Q: How can a nanobody hold a site where exposed aromatic and aliphatic side chains mingle with polar groups?

A: It must cover the greasy surface without burying polar groups unpaired. The target here is a SET domain-containing protein-lysine N-methyltransferase from Bacteroidota. All structures and binding outcomes below are computed, and none comes from an assay.

Q: These are the sequences, each numbered sequentially rather than by an antibody scheme.

Target: MLHVPGLYIAPVREKGRGVFCGHDLQPGDTIELCPLLFIPGHQLPTIHQTVFHDYYFLWPGPQGAACIALGYGSLYNHDRDPNAEVIMDTEAGMLEIRCLQTISAGNEILIDYTGGGAPEAPIWFQEV

Starting nanobody: QVQLVESGGGLVQAGGSLRLSCAASRRDVVIYLAAWFRQAPGKEREFVAKILPVRSITTYGDSVKGRFTISRDKGKNTVYLQMDSLKPEDTAVYYCAAYMLVEEDGEWSWYDYWGQGTQVTVSS

Computed backbone of the complex, before any changes:
Amino acid sequence: MLHVPGLYIAPVREKGRGVFCGHDLQPGDTIELCPLLFIPGHQLPTIHQTVFHDYYFLWPGPQGAACIALGYGSLYNHDRDPNAEVIMDTEAGMLEIRCLQTISAGNEILIDYTGGGAPEAPIWFQEV
Amino acid sequence: QVQLVESGGGLVQAGGSLRLSCAASRRDVVIYLAAWFRQAPGKEREFVAKILPVRSITTYGDSVKGRFTISRDKGKNTVYLQMDSLKPEDTAVYYCAAYMLVEEDGEWSWYDYWGQGTQVTVSS
């Protein structure tokens, strides 16, 4: 099973859509294992002309410069105090969404785009 | 060779506005992370604002919140800093920094880039 049962999409004020679960989630739970569509670096300038520029993750492995995470993977919204984290398995070419904090059923699952999608973001960016 | 180039600095009276621009010298690069910093003479460099090109998530330094706005033009690979309600304390050299994907010899890699800075002077 690639994700926990009960994941769903619902509207979120100001963000459009968000990802939720109908069951409580506990720290350490694997929420989802996302298959990836890899994007070669030379295509990224073109991607930035499309809506997809809002959905890709940076990728540190050799499969591509970036990726779109399938399933719910590219649809999780951002928060500076996230309750889930992005873990990149560069050997398997997969992306895991893992629970960091207890998430009660019906609360939005939130990741940190600055931490999870670019694990080697420059220090000058991270310090603030 | 890729460079970041700031423009739009100058002299302005207190209460005025300026818009700074920061552009990559090549069209085929991708700015993923960008930020503005400033440094007044004799002071340490201070964070001003940062933006992800993804979903326009922005963060501001406390001294500029509500007065400055960072934005980007995804089609022109350009980052902006709109500075309103300027104060003499905003006088500094403003630097653009970016984390960019760049092609060299057939390989794509991520690199830090810093602009040379543009002077902003706010008179009372």

Each design mutates the binder and is compared with the best design so far. In CDR1, Y32 touches target Y56 and L58, and L33 touches target A121 and F125. What verdict would you give Y32L with L33Y?

A: Unfavourable; predicted binding goes down. Y33 adds target P122, but L32 loses target Y56, possibly because leucine offers less surface than a ring.

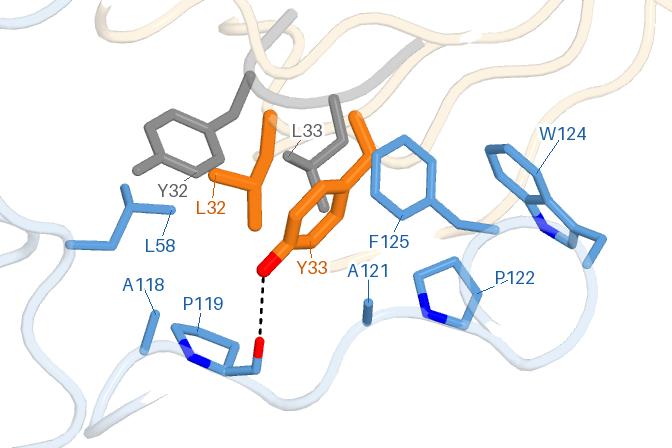
Y32L and L33Y near target L58, P122 and F125, with old side chains gray, new ones orange and target residues blue. Only one of the repeated predictions is pictured each time, with dashes for its possible hydrogen bonds; some don't hold up in repeat predictions, and the text doesn't count them.

Q: Y99 in CDR3 rests against target P122. Could Y32F with Y99V cost the binder some grip?

A: No, the modelled grip stays about as before. Both keep their partners, suggesting that neither hydroxyl is essential here. The starting design stays.

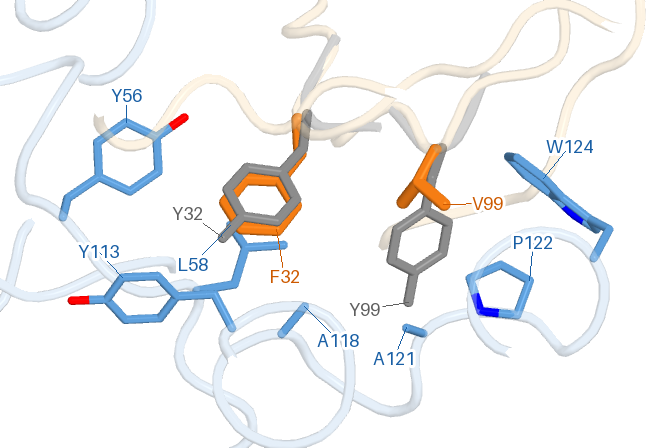
Y32F and Y99V near target Y56, L58 and P122.

Q: D28 in CDR1 grazes target P45, while I57 in CDR2 meets target H78 and Y113. Is D28Y with I57L tolerated?

A: Yes, with predicted affinity about unchanged. Y28 remains peripheral, and L57 keeps only target H78. Neither is carried forward.

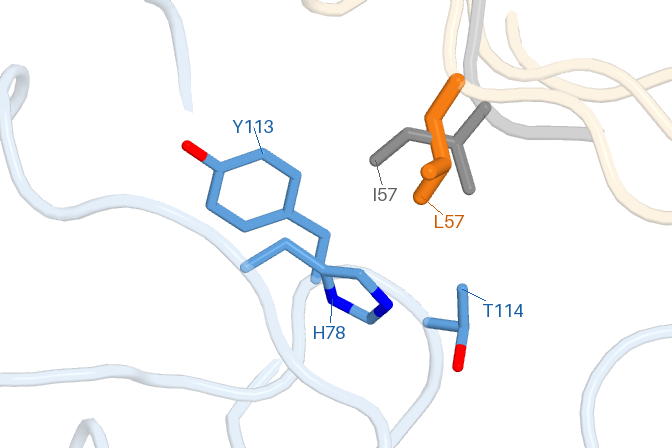
I57L near target H78 and Y113.

Q: A35 in CDR1 touches target W124. K50 in CDR2 lies against target F125 and V128, hydrogen-bonding to the F125 backbone. What is your verdict on A35V with K50Y?

A: Neutral; computed binding is roughly flat. V35 adds target F125, while Y50 trades the lysine's contacts for target T114. Gain and loss may cancel, and the starting design stays.

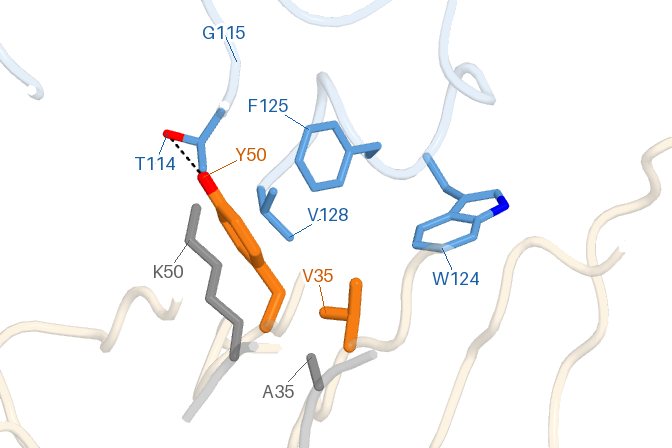
A35V and K50Y near target T114, W124 and F125.

Q: Could Y32D alone, replacing the ring against target Y56 and L58, cost some grip?

A: No, the predicted grip tightens. D32 keeps both neighbours and hydrogen-bonds to target Y56, which probably pays for placing a carboxylate there. This becomes the best design so far.

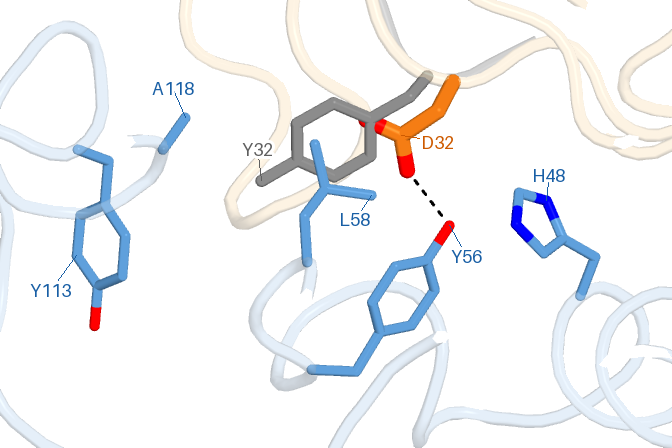
Y32D near target H48, Y56 and L58.

Q: V30 in CDR1 touches target L44, P45 and H48, and V54 in CDR2 touches target D54 and Y113. Is V30A with V54P tolerated?

A: No, predicted affinity is lost. A30 reaches only target H48, while P54 trades target D54 for Y55 and F57. Uncovered hydrophobic surface or a stiffened loop could be responsible.

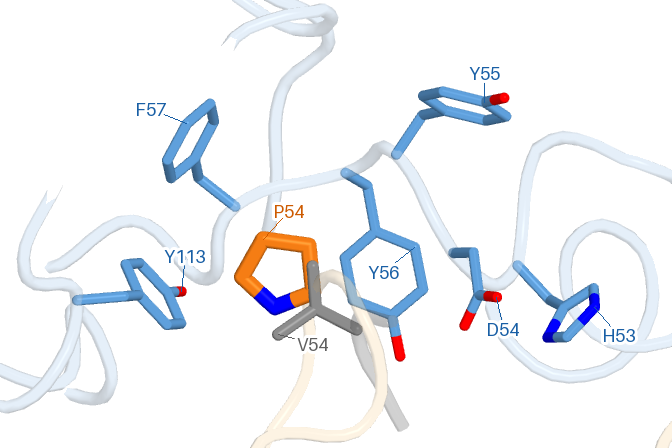
V54P near target D54, Y55, F57 and Y113.

Q: K50 now touches target T114, F125 and V128, bonding to the backbone of the latter two. D112 in CDR3 touches target P122. Your verdict on K50R with D112S?

A: Unfavourable; modelled binding goes down. R50 retains only target F125, and S112 merely brushes the surface. Arginine keeps the charge, but its broad tip may fit less well.

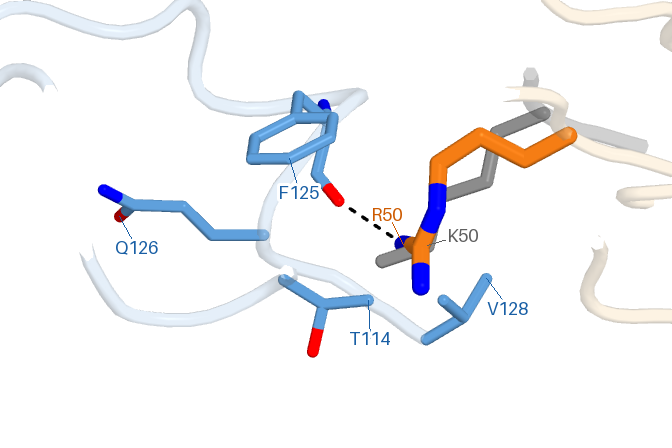
K50R near target T114, F125 and V128.

Q: D32 bonds to target Y56, and A34 in CDR1 skims target W124 and F125. Could D32E with A34M cost some grip?

A: Yes, the predicted grip loosens sharply. No reliable pose emerges, so contacts cannot explain it. Both side chains grow, and crowding is only a guess.

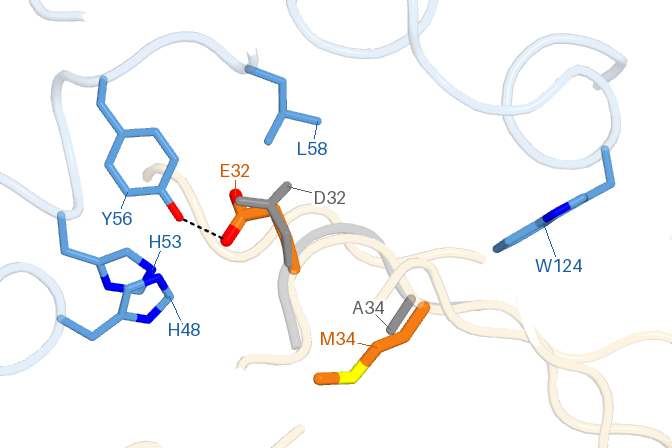
D32E and A34M near target Y56, L58 and W124.

Q: L52 in CDR2 sits against target Y113, T114 and F125. Is L52R tolerated together with D32Y, which replaces the aspartate bonded to target Y56?

A: No, computed affinity falls. R52 bonds to the target Y113 backbone but leaves F125, and Y32 touches only target L58. Either loss could outweigh the new bond.

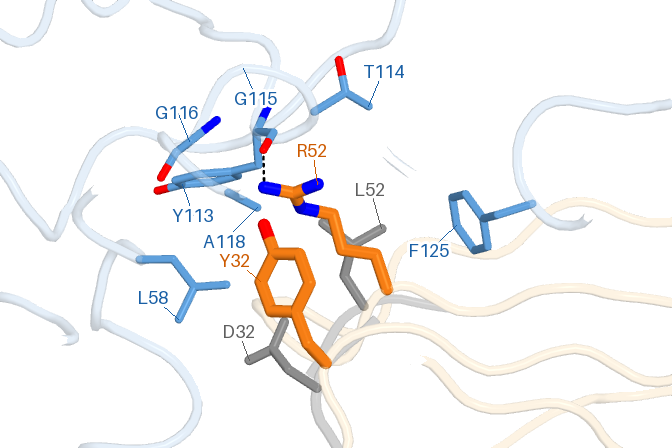
L52R and D32Y near target L58, Y113 and F125.

Q: P53 in CDR2 only grazes target H48, H53, D54 and Y56. W108 in CDR3 covers target G41, H42 and P45. Your verdict on P53T with W108Y?

A: Favourable; predicted binding goes up. T53 hydrogen-bonds to target H53, Y108 keeps target G41 and H42, and binder D32 gains a bond to target H48. Better polar pairing may explain it, though neither mutation can be credited alone. Both join D32 in the best design so far.

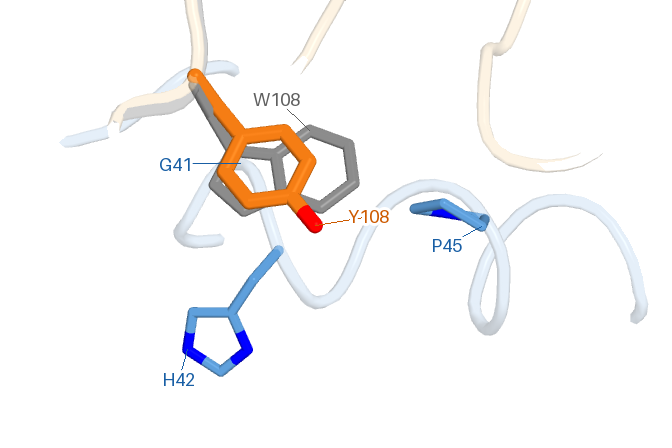
W108Y near target G41, H42 and P45.

Q: I57 lies against target H78 and Y113, and Y108 against target G41 and H42. Could I57N with Y108H cost some grip?

A: Yes, the modelled grip loosens greatly. The pose shifts: N57 just brushes target R80, H108 moves to target G64 and A65, and binder D32 loses its hydrogen bonds. These more polar replacements may anchor the loops poorly.

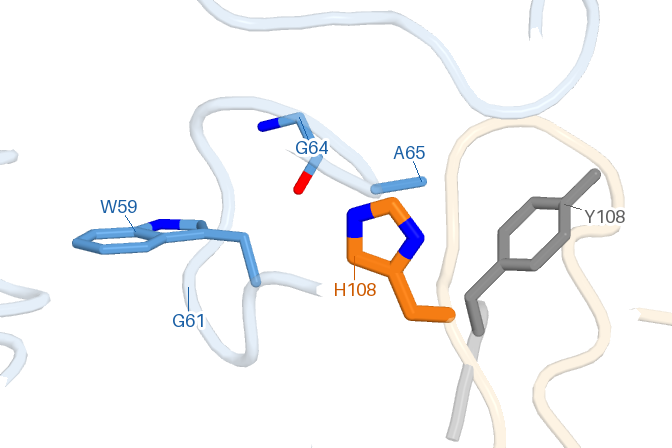
Y108H near target G64 and A65, with the old binder laid onto the new pose.

Q: L33 touches target L58, A121 and F125. D112 touches target P122 and now bonds to target W124. Is L33E with D112L tolerated?

A: No, much predicted affinity is lost. E33 touches only target P122, and L112 finds no lasting partner. A charge probably suits this hydrophobic patch badly, and leucine's side chain cannot hydrogen-bond.

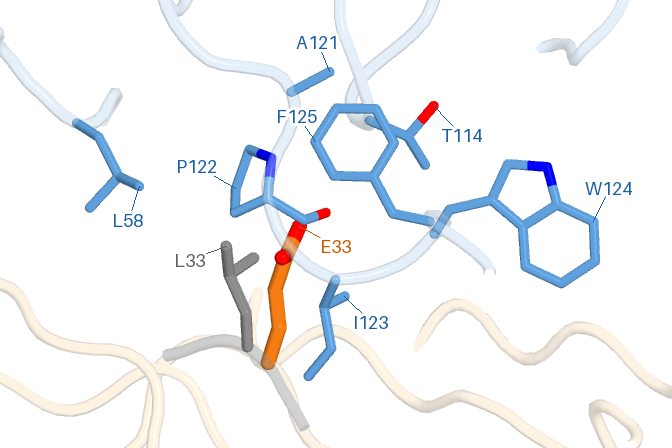
L33E near target L58, A121, P122 and F125.

Q: D32 bonds to target H48 and Y56, while S109 in CDR3 has no steady partner. Your verdict on D32Y with S109D?

A: Favourable; computed binding goes up. Y32 lies against target Y56 and L58 and bonds to the L58 backbone. Binder W110 gains a bond to the target A65 backbone, though binder T53 loses its bond. D109 makes no steady contact, so any contribution is unexplained. Tyrosine's value at 32 seems to depend on its surroundings. This is now the best design so far.

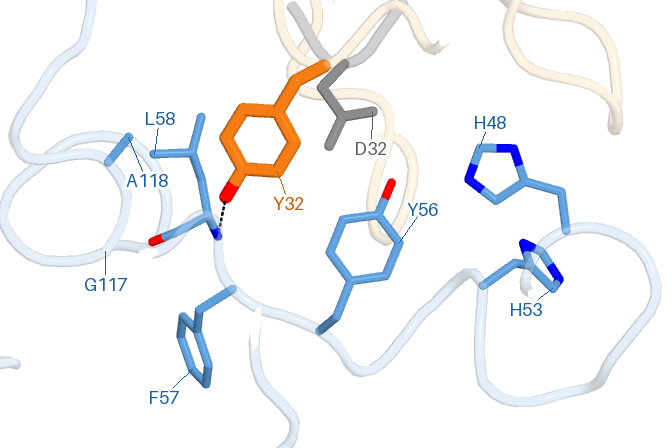
D32Y near target H48, Y56 and L58.

Q: V30 still touches target L44, P45 and H48. Could V30F cost some grip?

A: Yes, the predicted grip loosens. F30 has the same partners, but binder L101 loses target G41. The larger ring may disturb nearby packing.

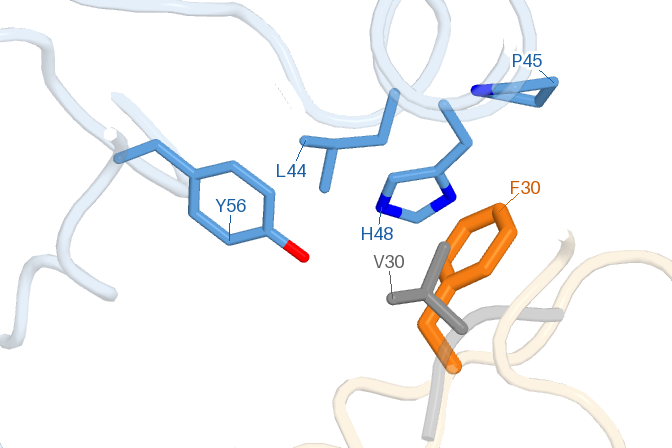
V30F near target L44, P45 and H48.

Q: D28 still only skims target P45. Is D28Y tolerated alone?

A: Yes, with modelled affinity about unchanged. Y28 also just skims it, probably too far out to matter, and D28 stays.

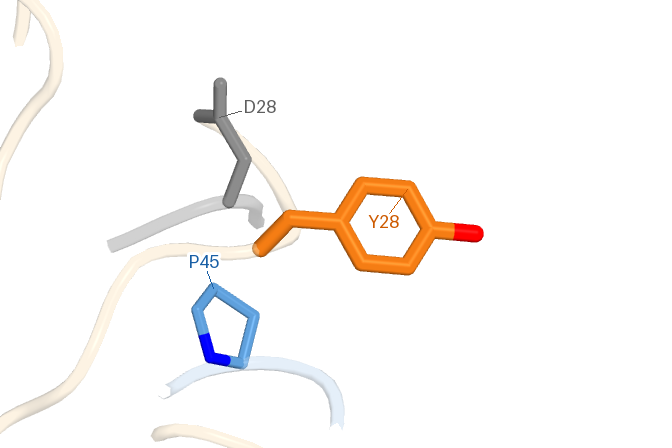
D28Y near target P45.

Q: Y99 now spans target L58, P122 and W124. Your verdict on Y99H?

A: Unfavourable; predicted binding goes down. H99 keeps only target P122, and binder Y32 and W110 lose their bonds to the target backbone. Valine passed earlier in another setting, so polarity may matter here as well as size.

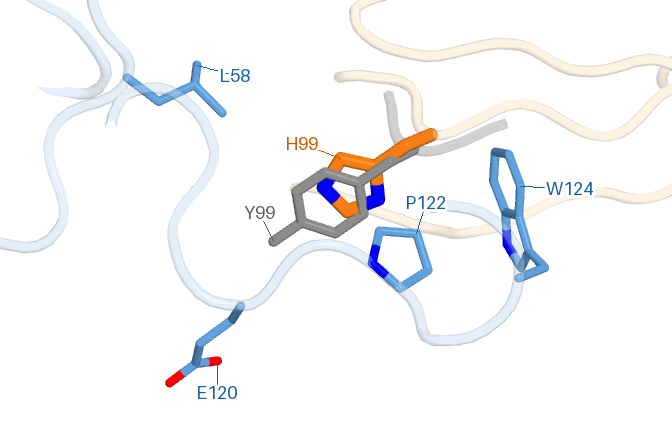
Y99H near target L58, P122 and W124.

Q: Which design is best overall?

A: The one carrying P53T, W108Y and S109D, with Y32 restored. It is predicted to bind far better than the start, with a confidently modelled interface.

Final nanobody: QVQLVESGGGLVQAGGSLRLSCAASRRDVVIYLAAWFRQAPGKEREFVAKILTVRSITTYGDSVKGRFTISRDKGKNTVYLQMDSLKPEDTAVYYCAAYMLVEEDGEYDWYDYWGQGTQVTVSS

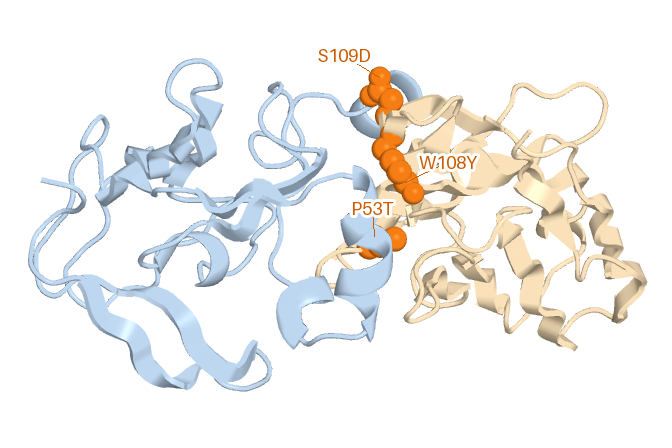
The final complex, target pale blue and binder pale orange, with side chains that differ from the start as orange spheres.

Q: What does this target want from a binder?

A: The predictions favor broad hydrophobic coverage. Binder L33, A35, F37, Y99 and W114 gather around target W124 and F125, while binder L52 and I57 meet target Y113. Binder V30, L101, Y108 and W110 cover the region around target G41 to H48, with valine preferred at 30.

Backbone hydrogen bonds complete the fit: binder K50 to target F125, R55 to target D54 and S74, and W110 to target A65. Binder position 32 seems best served by a side chain that both touches target Y56 and L58 and hydrogen-bonds, tyrosine or aspartate depending on context. Threonine at 53 and aspartate at 109 belong to the favored combination, while 28 looks permissive.

The predictions disfavor F30 and H99 in the binder. More tentatively, because they come in pairs, they argue against charge at 33 or 52, more polar residues at 57 and 108, and the combination of D32E with A34M.